dCMP deaminase is an enzyme that converts dCMP to dUMP, a precursor of thymidine nucleotides. The site in question was a glutamate-rich helix on its surface, together with the neighbouring loops and strand, and the binder was a helical miniprotein of 76 residues. All structures and binding outcomes here came from computer prediction, and nothing was measured in the lab.

The target sequence: MNILDKWDERYLSLAKEVSTWSKDPSTQVGAITVGRKKEVLSQGFNGFPRGIHDTDERYNHRETKYQFVVHAEMNAIYNATYSGTSLDGATLYVYGLPICSECAKGIIQVGIKRVVIEKSKELDNWNQSVELSQEMFIEAGVELVIKD

The starting binder: QKKTDEEKIEELLELLKKQIDKAEGEFREKLKRAYELIKKPKGNMGQLKNYLRYLLENSKDENKEEIEKSVEKILQ

Backbone model:
């Protein structure tokens, strides 16, 4: 059992609020990056890239949606780069789904040192990609905390 | 009796080695990969516990619950 402090619960709650901003009708994920002094650095939710039309047809066809969607974790990272904010040493909070392996690579590369996740009870997606993410985090020395 | 993290890791590696000898197929390969990862003590004990719990929960091995209980006991 991983121990969450009060700040972890606060930022998981904030990530949950951010997840509600997603236009995806079935999958809502929110992410918050936080610095060493508990300052919020960036946020992101899953969605299509800026300037790409959010049509119902694209969201309602699974294969098409996956081709256009950017994950919340990556959007938080991209938003930090857009604003010129370093994520070195940061903590990433995610509400919704566990980290997929593609996002894990990005998280490692930007210097995030701690990841805290709360899974939505309505979304359940454990797979080989999630297993690989956990292995990469262990190997790279990125702490992973999962709220049950 | 409070064990150090190093002692817990050593016990965990011995458990995994024993289970690898009994295991077959994909599950055996997953245990082998876990063994190699855990030899390099970079993760904290809670993270290792979560990783092993996830690995076992997604396995089809008949003994997974017994193995999971052993892991829990070692890492408590």
């Amino acid at each position: 059992m991983n121990i969450l402090d009060k700040w972890d619960e606060r930022y998981l709650s904030l990530a949950k609020e951010v997840s509600t901003w997603s236009k995806d009708p079935s999958t809502q994920v929110g992410a918050i990056t936080v610095g060493r002094k508990k300052e919020v650095l960036s946020q992101g939710f899953n969605g299509f890239p800026r300037g790409i039309h959010d049509t119902d047809e694209r969201y309602n066809h699974r294969e098409t949606k996956y081709q256009f969607v950017v994950h919340a974790e990556m959007n938080a990272i991209y938003n930090a780069t857009y604003s010129g904010t370093s994520l070195d040493g940061a903590t990433l909070y995610v509400y919704g789904l566990p980290i997929c392996s593609e996002c894990a690579k990005g998280i490692i590369q930007v210097g995030i040192k701690r990841v805290v996740i709360e899974k939505s009870k309505e979304l359940d997606n454990w797979n080989q990609s999630v297993e690989l993410s956990q292995e990469m985090f262990i190997e790279a020395g990125v702490e992973l905390v999962i709220k049950d | 009796q409070k064990k150090t993290d190093e002692e817990k890791i050593e016990e965990l590696l011995e458990l995994l080695k024993k289970q690898i000898d009994k295991a077959e197929g994909e599950f055996r390969e997953k245990l082998k990969r876990a063994y190699e990862l855990i030899k390099k003590p970079k993760g904290n004990m809670g993270q290792l516990k979560n990783y092993l719990r996830y690995l076992l929960e997604n396995s089809k091995d008949e003994n997974k619950e017994e193995i999971e209980k052993s892991v829990e006991k070692i890492l408590q």

The binder's second and third helices lay against the site. Its K30 and R33 formed salt bridges with the target's E131, R33 also reached E135, and its Q47, L48 and Y51 gathered around the target's I138.

The first mutant combined P41Y, at the end of helix 2, with M45P, at the start of helix 3. Against the starting design, it won on predicted affinity. P41 had made no lasting contact, whereas the tyrosine lay against the target's I138 and E139 and hydrogen-bonded to E139. Position 45 stayed out of the interface. The ring was the likelier contributor, though neither swap was tested alone, and both were carried forward.

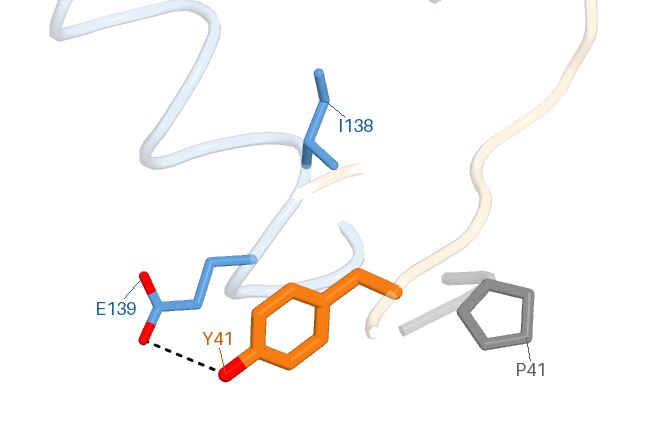
P41Y beside the target's I138 and E139, with the old side chain in gray, the new one in orange and target residues in blue. Here and below, any dashes link polar atoms that lie close in one sampled model; a bond that most other predictions lack is treated as absent in the text.

Edited by Y51M in helix 3, the binder was predicted to bind less strongly. Methionine kept the tyrosine's contacts with the target's Q134, E135 and I138, but had no hydroxyl to hydrogen-bond to E135. The binder's K30 also lost its salt bridge. Filling the space was apparently not enough, and Y51 stayed.

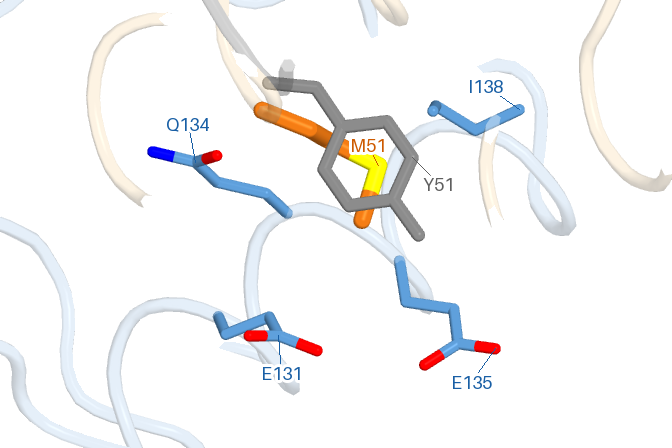
Y51M with the target's E131, Q134, E135 and I138.

E57N, further along helix 3, was expected to raise affinity. The glutamate had no steady partner, while the asparagine rested against the target's W126, and the binder's neighbouring N58 gained a hydrogen bond to that tryptophan's backbone. Shedding a negative charge near an acidic surface may also have helped. This became the best design so far.

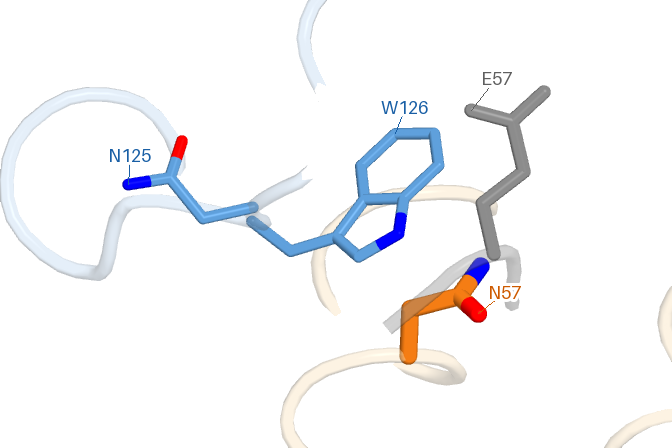
E57N near the target's N125 and W126.

When R33E and L37Y were introduced into helix 2, modelled binding weakened sharply. R33 had paired with the target's E135, and L37 had lain against E135 and I138, but the mutant could not be placed on the target reliably. Like charges facing each other were a plausible cause, although the bulkier tyrosine could have contributed. Both swaps were dropped.

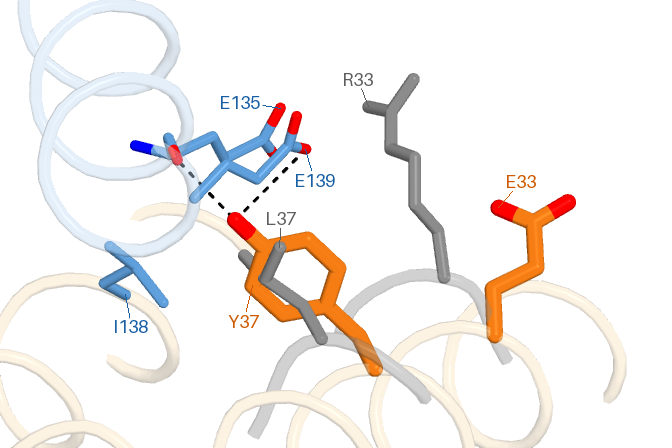
L37Y and R33E with the target's E135, I138 and E139.

The mutant with N50S and Y51K in helix 3 looked, in the prediction, like a far worse binder than the best design so far. N50 had hydrogen-bonded to the target's Q134 and touched I146, while Y51 had spanned Q134, E135 and I138. No trustworthy complex emerged. Lysine might seem a natural partner for E135, but like methionine it lacked the ring and hydroxyl that this spot seemed to prefer.

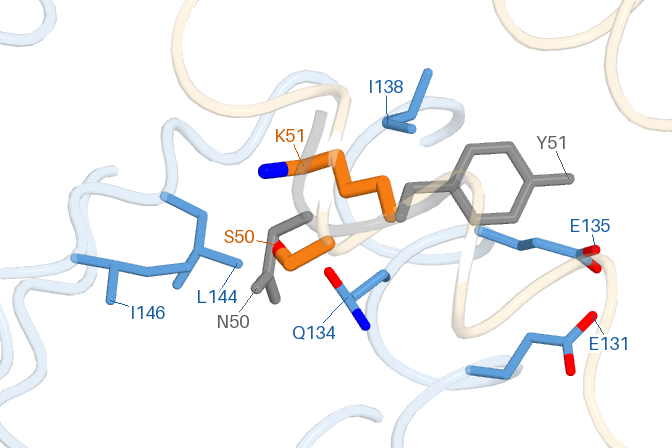
Y51K and N50S laid onto the earlier design's pose, with the target's E131, Q134, E135, I138, L144 and I146.

As a result of L37F in helix 2 and N44K in the following loop, a great deal of predicted affinity was lost. Phenylalanine touched the same target residues as leucine, E135 and I138, and lysine gave up only faint contacts. Nearby, the binder's Y41 slipped off I138 and N50 lost its hydrogen bond to Q134. Crowding by the new ring was possible, but the contacts did not explain so large a drop.

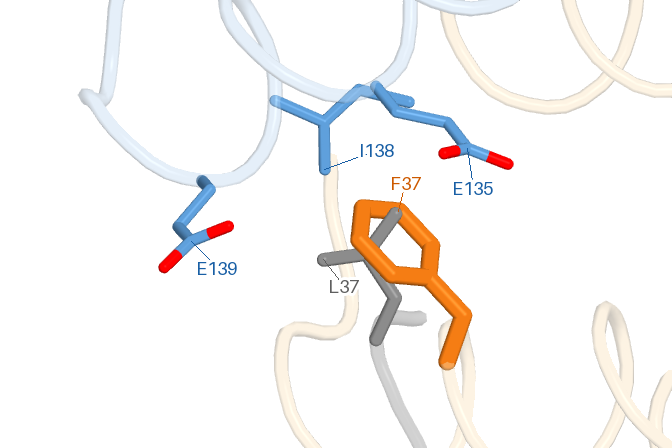
L37F with the target's E135, I138 and E139.

Against the best design so far, the N57F mutant lost on computed affinity. Pairing an aromatic ring with the target's W126 sounds attractive, but asparagine already touched that residue, and the binder's N58 now lost its hydrogen bond to the W126 backbone. The larger side chain may have disturbed its neighbour, so N57 was retained.

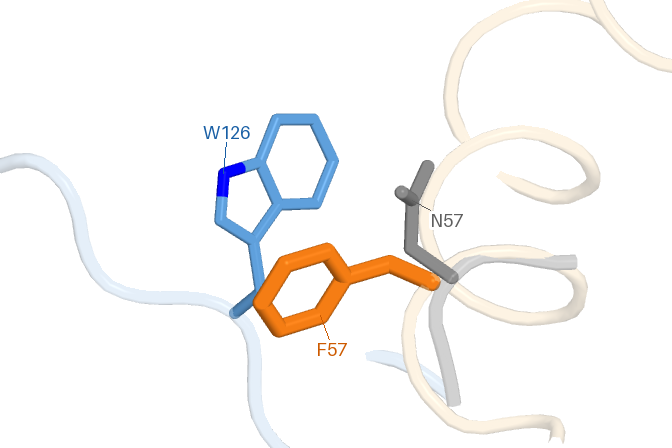
N57F next to the target's W126.

With K42L in the loop and R53K in helix 3, the binder was predicted to bind less strongly. K42 had only grazed the target's I138, and leucine found no steady partner. Lysine at 53 touched W126, as arginine had. The binder's N58 moved its hydrogen bond from W126 to N127, but the contacts offered no clear cause, and neither swap was kept.

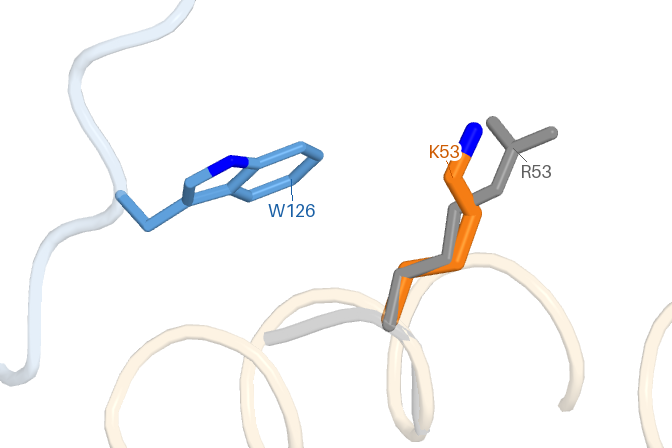
R53K next to the target's W126.

R33F in helix 2 was expected to lower affinity severely. The salt bridge to the target's E135 was no longer possible, and the model found no convincing way to dock the binder. Because this swap came alone, it showed that R33 mattered even without a charge reversal, presumably because a greasy ring cannot satisfy a carboxylate.

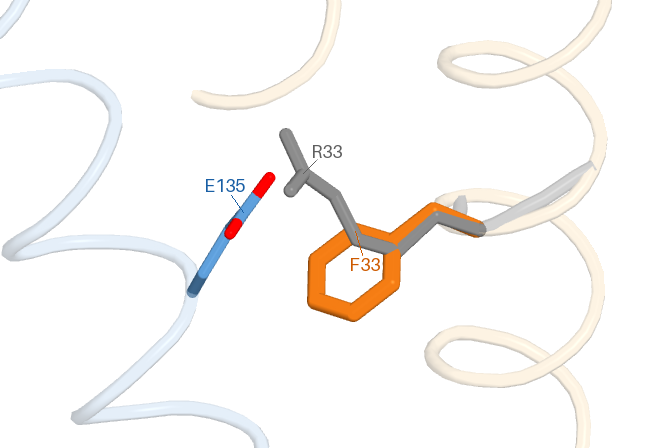
R33F laid onto the earlier design's pose, with the target's E135.

When N50D and Y54T were introduced into helix 3, predicted binding improved. Aspartate still touched the target's I146 but gave up the hydrogen bond to Q134, which the threonine now supplied. Smaller than tyrosine, threonine let go of N127 and V130 while staying against W126 and E131. The binder's R53 gained a salt bridge to D148, and its Q47 a hydrogen bond to the L144 backbone. The helix may have seated better, though the credit could not be divided. Both swaps joined the best design so far.

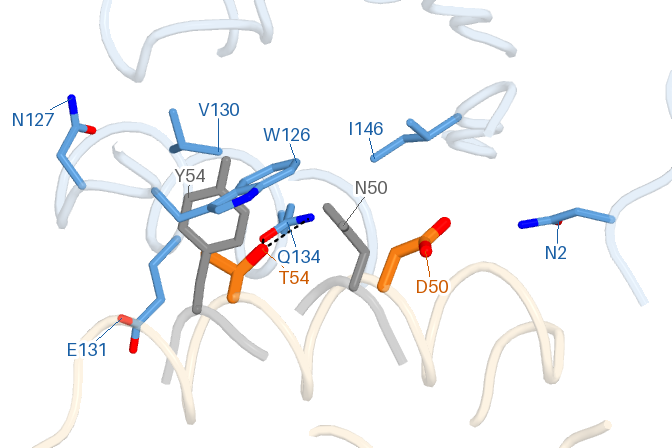
Y54T and N50D with the target's N2, W126, N127, V130, E131, Q134 and I146.

The mutant carrying Q47F and T54Q, both in helix 3, looked like a much worse binder in the model. Q47 had hydrogen-bonded to the backbone of the target's V142 and L144, which a phenylalanine side chain cannot do, and glutamine at 54 was longer than the threonine that had fitted beside Q134. Either could explain why no reliable pose was found.

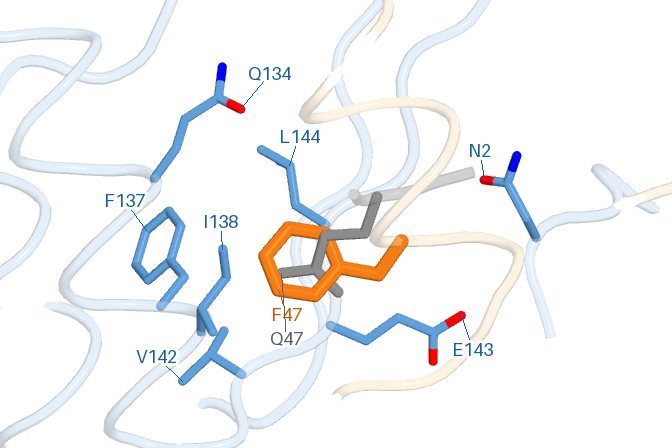
Q47F with the target's N2, Q134, F137, I138, V142, E143 and L144.

With L55V in helix 3 and E62P in the loop beyond it, predicted affinity was neither gained nor lost. Valine touched the target's E131 as leucine had, and position 62 stayed clear of the target. The swaps seemed tolerated but were not adopted.

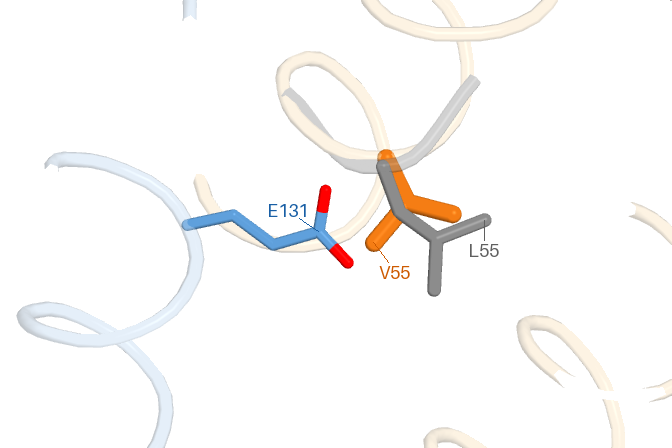
L55V beside the target's E131.

Against the best design so far, the mutant with Y41H and N57L tied on predicted affinity. Histidine covered the target's I138 and E139 much as tyrosine had, suggesting that either ring could serve. Leucine made fuller contact with W126, which N57 by now only brushed, but the binder's R53 lost its salt bridge. The design stayed as it was.

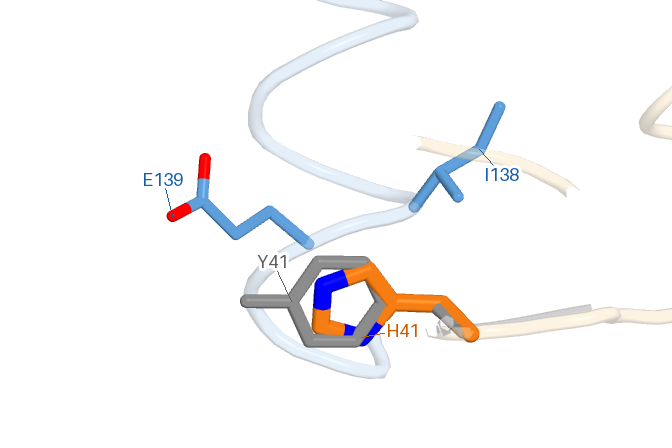
Y41H with the target's I138 and E139.

Edited by D5L in helix 1 and N58W in helix 3, the binder was predicted to bind far less strongly. D5 had hardly reached the target, and leucine made no lasting contact. N58, however, had hydrogen-bonded to the target's E131 and the N127 backbone, whereas tryptophan merely skimmed W126 and E131. Losing those bonds was the likelier cause.

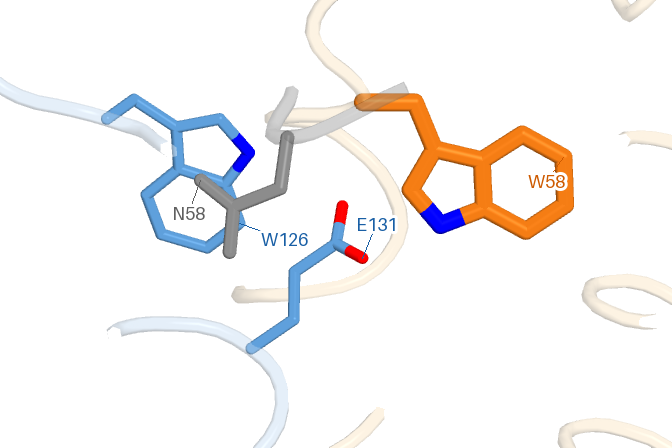
N58W with the target's W126 and E131, the old binder laid onto the new pose.

K49Y in helix 3 was expected to leave affinity intact. The lysine had no steady partner, and the tyrosine reached the target's M1. Touching a chain end, which is often mobile, apparently added little, and the swap was left out.

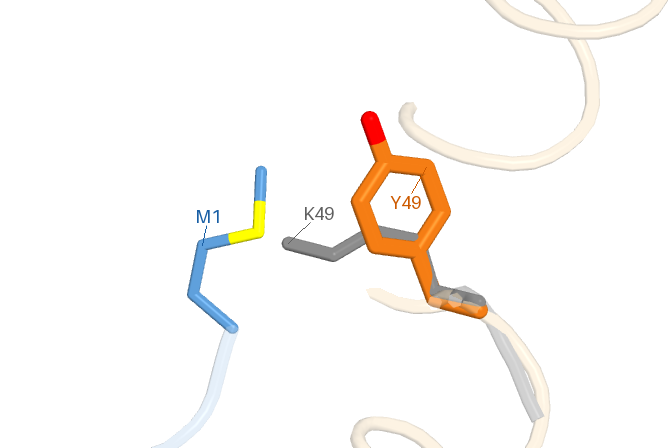
K49Y near the target's M1.

When K2R, near the binder's N-terminus, and K30L, in helix 2, were introduced, modelled binding weakened. Position 2 had little to do with the target either way. Leucine at 30 could not replace the salt bridge to the target's E131, and the binder's L55 lost touch with that glutamate too. The missing charge was the probable cause.

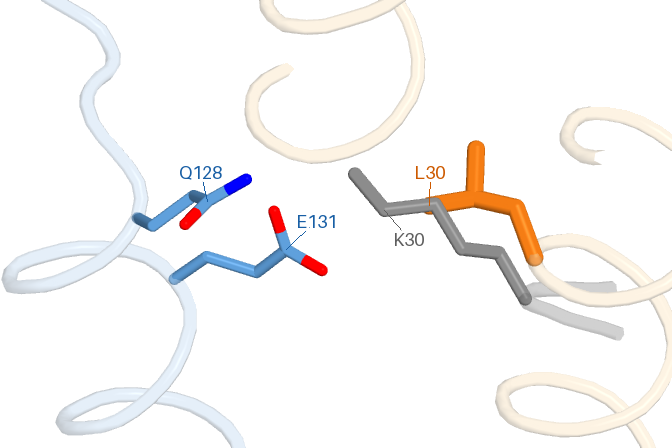
K30L with the target's Q128 and E131.

The best design overall carried P41Y, M45P, N50D, Y54T and E57N. It was predicted to bind far better than the starting design, with a confidently modelled interface.

Its sequence: QKKTDEEKIEELLELLKKQIDKAEGEFREKLKRAYELIKKYKGNPGQLKDYLRTLLNNSKDENKEEIEKSVEKILQ

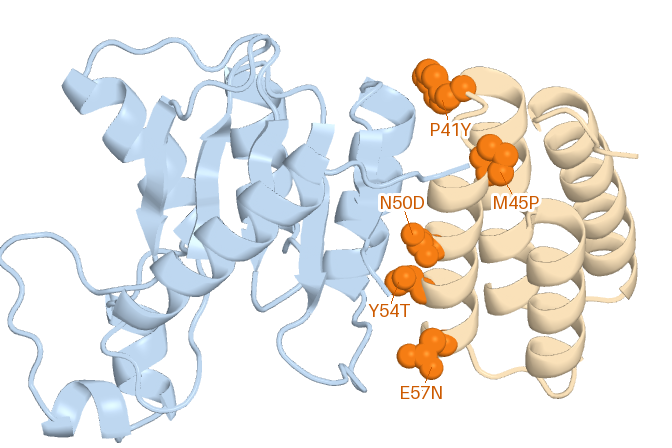
The final complex, with the target in pale blue, the binder in pale orange and the side chains that differ from the start as orange spheres.

The predictions favored a binder that met the target's E131 and E135 with positive charges, from K30 and especially R33. Around the target's I138 they favored leucine at 37, a ring such as tyrosine or histidine at 41, and tyrosine at 51, whose hydroxyl also reached E135. Polar side chains held the rest: the binder's Q47 bonded to the backbone of V142 and L144, T54 (alongside D50) to Q134, and N58 to N127 and E131, while R53 paired with D148.

The swaps to avoid, by these predictions, were those that removed the helix 2 charges, replaced Y51 with a flexible chain, or put phenylalanine at 57. Large aromatics at 37, 47 and 58 also belonged to much weaker designs in the model, though each came with a second swap. Well-placed salt bridges and hydrogen bonds appeared to suit this surface better than added bulk.